Mutating a nanobody against Agrococcus ferrous iron transport protein A

The target is ferrous iron transport protein A from Agrococcus, or possibly one domain of it, and the binder is a 126-residue nanobody.

Target sequence: MAIMSSTQRGTAPRAAHVATRRVRDDLWRVVSASGLALGYIARVEGPGGPAFESRRLLPGGTTLLPIGRGWSLDDALACFTGP

Starting nanobody: EVQLVESGGGLVQPGGSLRLSCAASGRTFSINNMAWFRQAPGQEREFVAGIRWSGGSTLYADSVRGRFTNSRDNSKNTLYLQMNSLRAEDTAVYYCAASESDLLQDLLLKELADYWGQGTLVTVSS

The predicted pose of the binder on its target:
């Protein structure tokens, strides 16, 4: 059940075959297993302190849509593996 | 070091055409992607059109798709933007940007451009 209790990873877990690549101090590219850009995660300042905002790149376009926030990079990455 | 110099801006009537140029010099072999951005007064700088230098893959903002065409001349290290059917809302300073990134899509984010030109003004007015 609690298999993640001892994780030391501050970077992308590979849930649902997505990964991050850090492209700036406060910006990560989210990629599929094939290397396709799915979007970006940015560290932003929020009401409760720093947060990570997930921005999905809409298919076939140039639009980045905010799709969620998390308190960690891993939480924000989960936005790209949803239903 | 890479330098980018835009030219071709000017005054044009609605419905008219202009062709912008961006000449790249210096260590240009390291450039993988180039793009045009624009900034109207009081607005954020926005992506207009991008091109992968090798292979010619392109991206266009929806607001310009079908009216603007990116192209390149590798022998001159020059990016062109052919702008047709110009409208008043196209009035802006147009900037050339370049990146060494392995993905063209990084240039959708102005923060990921490695090099910028100084800009060329396009005014669309009767």
């Amino acid at each position: 059940m609690a298999i993640m209790s001892s994780t030391q990873r501050g970077t992308a877990p590979r849930a649902a075959h997505v990964a991050t690549r850090r492209v700036r101090d406060d910006l990560w590219r989210v990629v599929s297993a094939s290397g396709l850009a799915l979007g970006y995660i940015a560290r932003v300042e929020g009401p409760g302190g720093p947060a990570f905002e997930s921005r999905r790149l809409l298919p076939g376009g140039t639009t980045l849509l905010p799709i969620g926030r998390g308190w960690s990079l891993d939480d924000a990455l989960a936005c790209f593996t949803g239903p | 070091e890479v330098q980018l110099v835009e030219s071709g801006g000017g005054l044009v009537q609605p419905g008219g055409s202009l062709r912008l140029s961006c000449a790249a010099s210096g260590r240009t072999f390291s450039i993988n992607n180039m793009a045009w951005f624009r900034q109207a007064p009081g607005q954020e700088r926005e992506f207009v059109a991008g091109i992968r230098w090798s292979g010619g893959s392109t991206l266009y903002a929806d607001s310009v798709r079908g009216r603007f065409t990116n192209s390149r001349d590798n022998s001159k290290n020059t990016l062109y933007l052919q702008m047709n059917s110009l409208r008043a809302e196209d009035t802006a300073v147009y900037y050339c940007a370049a990146s060494e990134s392995d993905l063209l899509q990084d240039l959708l984010l102005k923060e990921l451009a490695d090099y910028w030109g100084q800009g060329t003004l396009v005014t669309v007015s009767s």

The site is built on the target's strand residues V23, R24, L27, R29, V31, Y40, R55, L57 and L64, with G35, A37 and G60 to T63 in loops. It mixes hydrophobic side chains with arginines, and the starting nanobody meets it mostly through CDR3, a loop rich in leucines and acidic residues. Numbering runs sequentially along each chain rather than following an antibody scheme.

All the structures here, and every gain, loss or tie in binding, are computed estimates rather than measurements. Each mutant is made from, and compared with, the best design so far, which I call the reference.

Against the target, L108->D in CDR3 makes for a worse predicted binder. The leucine rests against the target's L57 and T62, whereas the aspartate mutant cannot be placed with confidence, so it has no reliable contacts to inspect. A short, charged side chain is probably a poor substitute on this largely nonpolar patch.

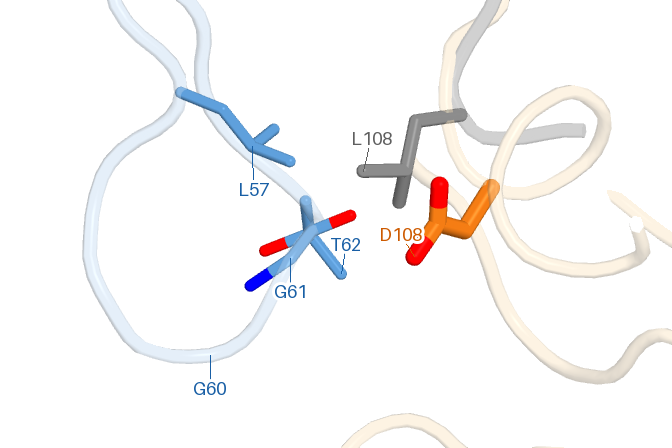
L108->D beside the target's L57, G60, G61 and T62, with the old side chain gray, the new one orange and target residues blue. The close-ups each come from a single predicted structure, whose polar contacts are dashed; some don't hold up in repeat predictions, and the text doesn't count them.

With L108->G, predicted binding goes down, and again no dependable pose emerges. Glycine brings no charge, but it removes the side chain that covered the target's L57 and T62 and loosens the backbone. Taken with the aspartate, this suggests that the position needs some hydrophobic bulk.

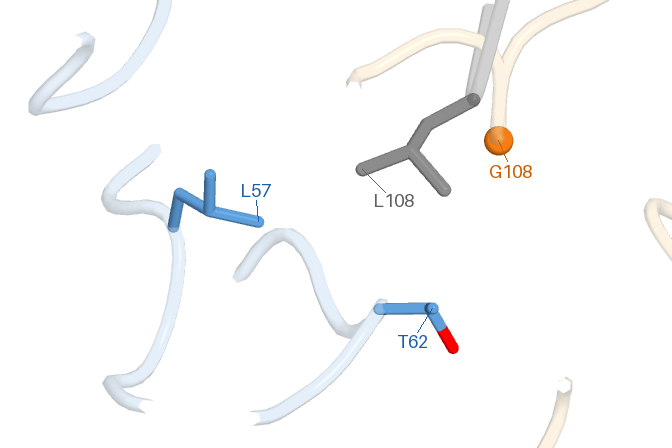
L108->G laid onto the reference pose, with the target's L57 and T62.

The mutant L103->F, earlier in CDR3, is predicted to enhance affinity. Leucine touches only the target's R29, while phenylalanine keeps that contact and reaches V31 and A37. A flat ring can lie along an arginine and cover small nonpolar neighbors too, which may explain the gain, even though the binder's L108 slips off the target's L57. F103 is carried forward.

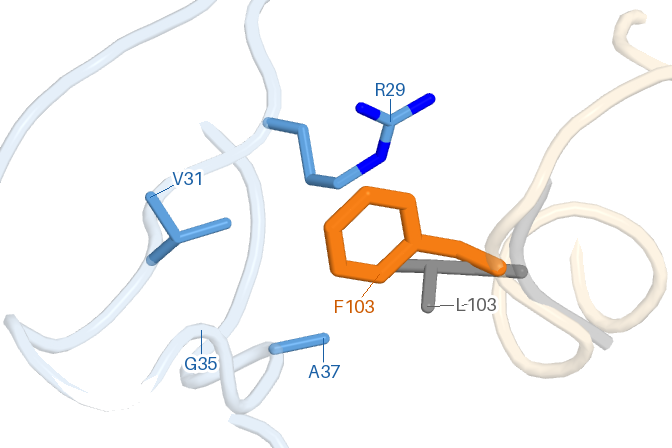
L103->F with the target's R29, V31, G35 and A37.

L112->F makes for a far worse binder in the prediction. This CDR3 leucine sits against the target's V23, R24 and L27, and with phenylalanine there the complex no longer has a trustworthy pose. The likely problem is that a large, rigid ring does not fit the space among those residues.

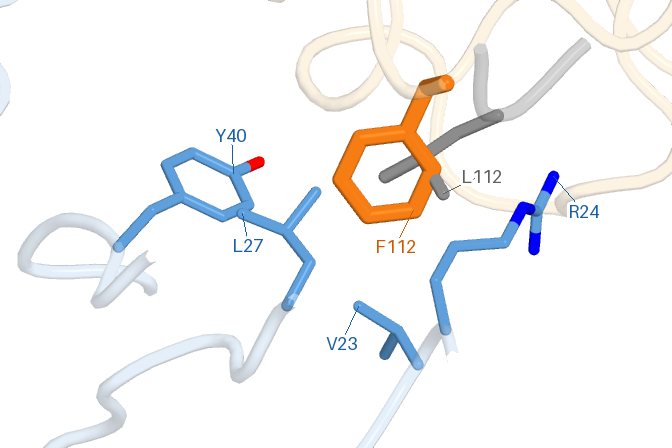
L112->F with the target's V23, R24, L27 and Y40.

Modelled binding goes up with L112->V. Valine gives up the leucine's packing against the target's R24 and L27, but stays on V23 and forms a main-chain hydrogen bond to R24. The binder's D106 also settles against V23, while its F47 leaves the target's T62 and its F103 leaves V31. A smaller side chain may let the loop sit closer to the strand. V112 joins F103 in the reference.

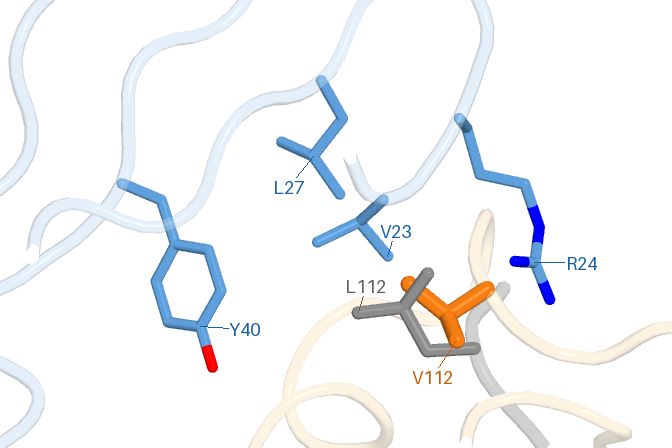
L112->V with the target's V23, R24, L27 and Y40.

The mutant D106->Q is predicted to lower affinity sharply. This aspartate in the middle of CDR3 forms a salt bridge with the target's R29, hydrogen-bonds to Y40 through both side chain and backbone, and lies against V23 and Y40. Glutamine is longer and neutral, so it cannot supply the salt bridge, and the mutant's placement becomes uncertain.

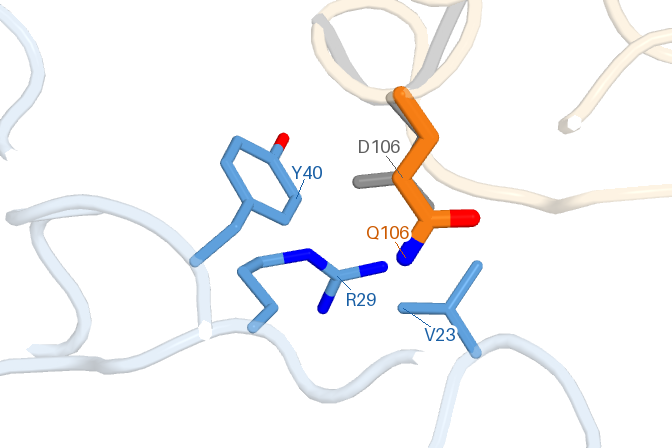
D106->Q laid onto the reference pose, with the target's V23, R29 and Y40.

D106->E makes for a much worse predicted binder, also without a reliable pose. Glutamate keeps the negative charge and adds just one methylene, so charge alone is not enough. Both replacements are longer than aspartate, and I infer that its short reach is what lets it engage the target's R29 and Y40 together.

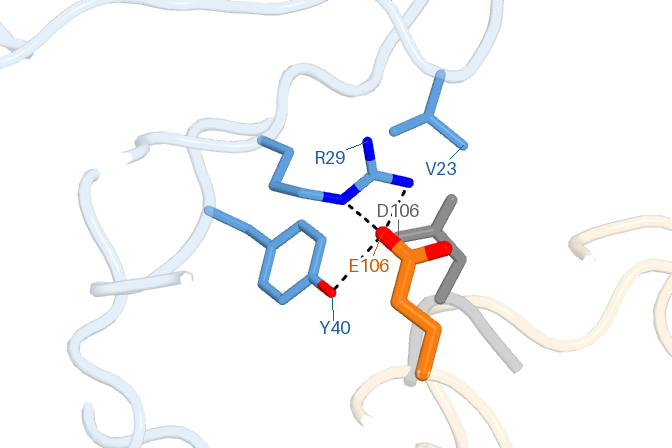
D106->E with the target's V23, R29 and Y40.

With L109->Y in CDR3, computed binding rises. Tyrosine retains the leucine's contacts with the target's L27, Y40 and L64, then extends to R55, which it both touches and hydrogen-bonds. That seems a good match for a hydrophobic patch with a polar edge. Elsewhere, the binder's L59 meets the target's G61, and its D102 shows salt bridges to R21 and R29. Y109 is kept.

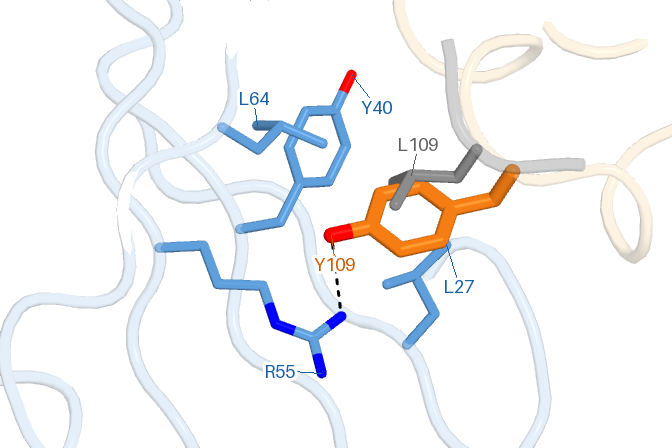
L109->Y with the target's L27, Y40, R55 and L64.

The double mutant Q105->E with L108->I is predicted to enhance affinity. Glutamate does what glutamine did, making a backbone hydrogen bond to the target's Y40 and leaning on L57. Isoleucine stays on T62 but drops a contact with L64 that the leucine has in the reference. Further off, the binder's F47 returns to T62, its F103 returns to V31, and its framework R65 hydrogen-bonds to the backbone of G60, while its D102 loses the bridge to R29. The gain could come from this general resettling, and neither mutation can be credited alone. Both enter the reference.

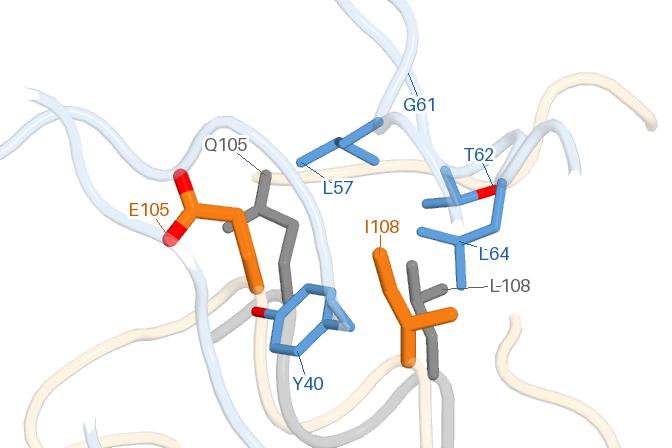
Q105->E and L108->I with the target's Y40, L57, G61, T62 and L64.

L59->F, in CDR2, gives a worse binder by prediction. Both side chains lie against the target's loop at G61 and T62, so the ring finds no new partner. In CDR3, F103 picks up the target's G35 and V112 loses its packing against R24. These small shifts do not clearly explain the drop, and L59 stays.

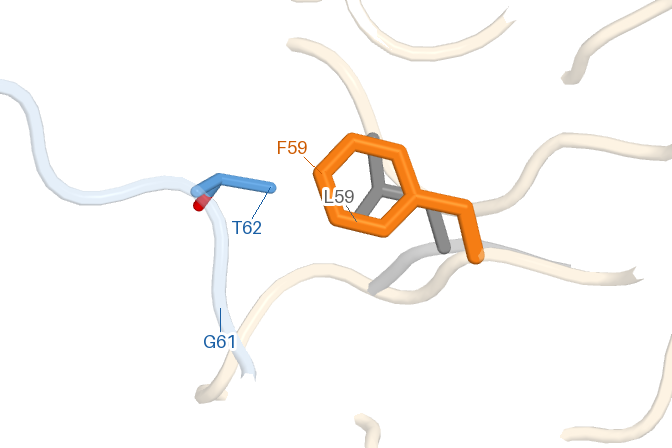
L59->F with the target's G61 and T62.

Predicted binding stays about where it is with the reversion V112->L. Leucine touches the target's V23 and R24, as valine now does, but lacks the backbone hydrogen bond. The binder's D106 also loses its packing against V23 and Y40, and its D114 loses a salt bridge to R24. These losses barely register, so valine's earlier advantage seems to depend on the surrounding sequence. The reference keeps V112.

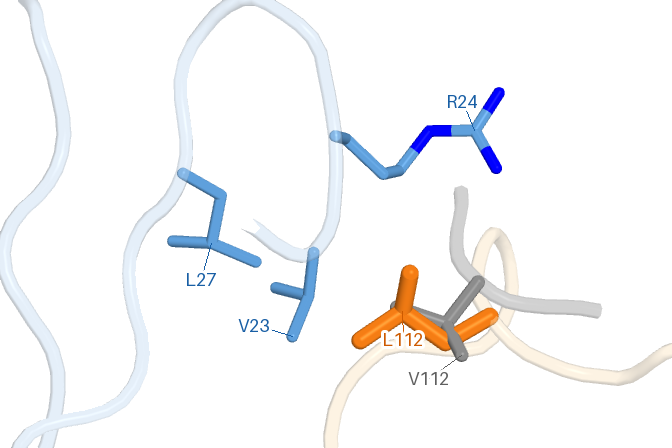
V112->L with the target's V23, R24 and L27.

The reversion F103->L is predicted to leave affinity roughly intact. Leucine holds on to the target's R29 but no longer reaches V31 and A37, while the neighboring binder residue D102 regains its salt bridge to R29. One may offset the other; in any case the ring matters less here than it did in the starting design. F103 is retained.

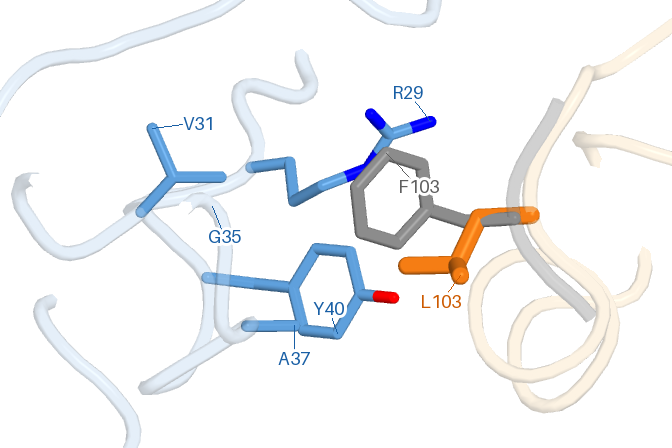
F103->L with the target's R29, V31, G35 and A37.

Against the target, E111->D in CDR3 makes for an essentially unchanged binder in the model. Either residue hydrogen-bonds to the target's R24 through its backbone, which probably explains why side-chain length matters little. The binder's D106 eases off the target's Y40 and its V112 off V23, at no evident cost. E111 stays.

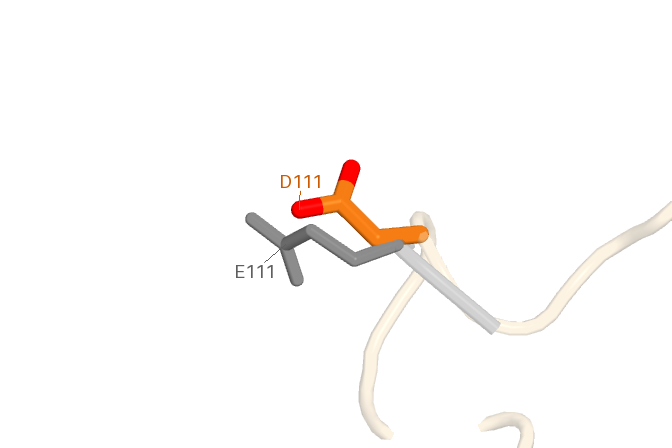
E111->D, with no target residue close enough to be drawn.

With Y109->H, predicted binding falls. Histidine keeps the contacts with the target's L27, Y40 and L64, and even the hydrogen bond to R55. Elsewhere the binder's I108 gains L64, but its F103 loses V31 and its E111 loses the backbone bond to R24. The local contacts do not account for the decline, though a smaller, more polar ring may cover the hydrophobic patch less well.

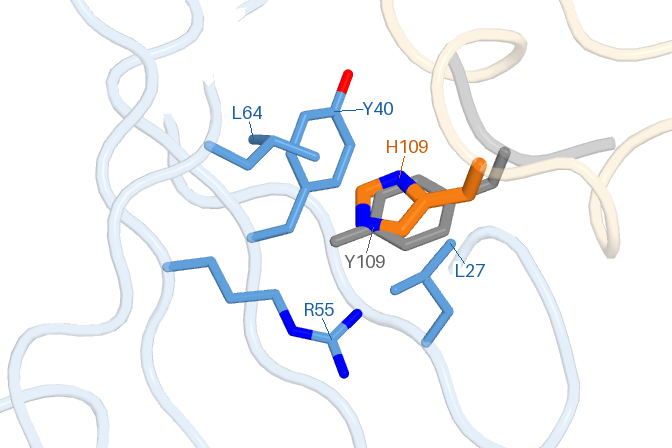
Y109->H with the target's L27, Y40, R55 and L64.

The mutant Y109->F is predicted to lower affinity by a wide margin. The ring still sits on the target's L27, Y40 and L64, but without the hydroxyl the hydrogen bond to R55 is gone, and the binder's D106 no longer nestles against Y40. Read alongside histidine, this suggests that tyrosine succeeds by combining a large ring with a polar tip that reaches R55. Y109 remains.

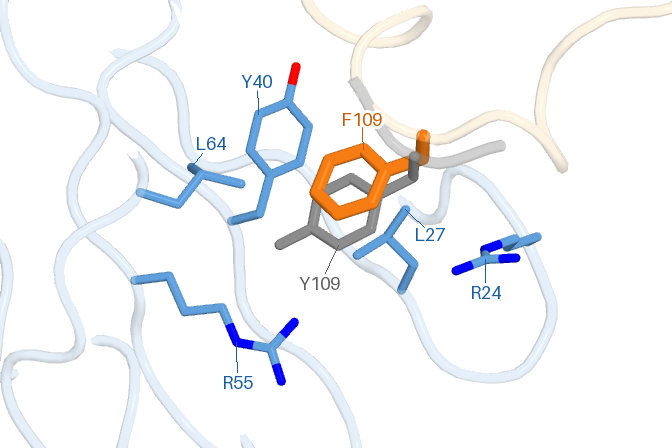
Y109->F with the target's R24, L27, Y40, R55 and L64.

E111->Y makes for a binder predicted to be about as good as the reference. Tyrosine trades the backbone hydrogen bond to the target's R24 for packing against R24 and L27, and the binder's F103 gains G35. The position appears tolerant of quite different chemistry, and with no clear benefit the mutation is not kept.

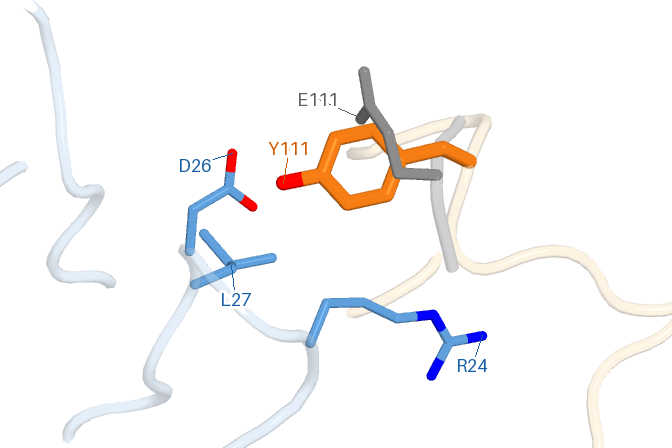
E111->Y with the target's R24, D26 and L27.

The best design overall carries L103->F, Q105->E, L108->I, Y109 in place of leucine, and L112->V, all in CDR3. It is predicted to bind far better than the starting nanobody, and its interface is modelled with confidence.

Final nanobody: EVQLVESGGGLVQPGGSLRLSCAASGRTFSINNMAWFRQAPGQEREFVAGIRWSGGSTLYADSVRGRFTNSRDNSKNTLYLQMNSLRAEDTAVYYCAASESDFLEDLIYKEVADYWGQGTLVTVSS

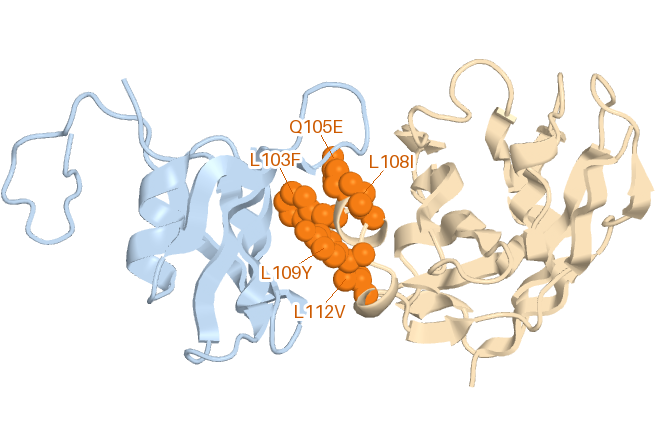
The whole final complex, with the target pale blue, the binder pale orange and the side chains that differ from the start as orange spheres.

What the predictions favor against this target is a CDR3 that covers the hydrophobic strand residues while making well-placed polar contacts with the arginines among them. The clearest preferences are aspartate at binder position 106, linking the target's R29 and Y40, and tyrosine at 109, lying on L27, Y40 and L64 and hydrogen-bonding to R55. Position 108 suits a branched hydrophobic residue against the target's T62, with isoleucine favored in company with E105. Position 112 suits an aliphatic residue by the target's V23 and R24. Valine there and phenylalanine at 103, over the target's R29, each help when introduced, but leucine does about as well at either position in the final setting.

Around this core, the binder's F47, L59, D62 and R65 meet the target's loop from G60 to T63, and its D114 pairs with R24, though of these only L59 is varied. Position 111 accepts glutamate, aspartate or tyrosine. The predictions argue against lengthening the side chain at 106, putting aspartate or glycine at 108, replacing the tyrosine at 109 with histidine or especially phenylalanine, and placing phenylalanine at 59 or, above all, at 112.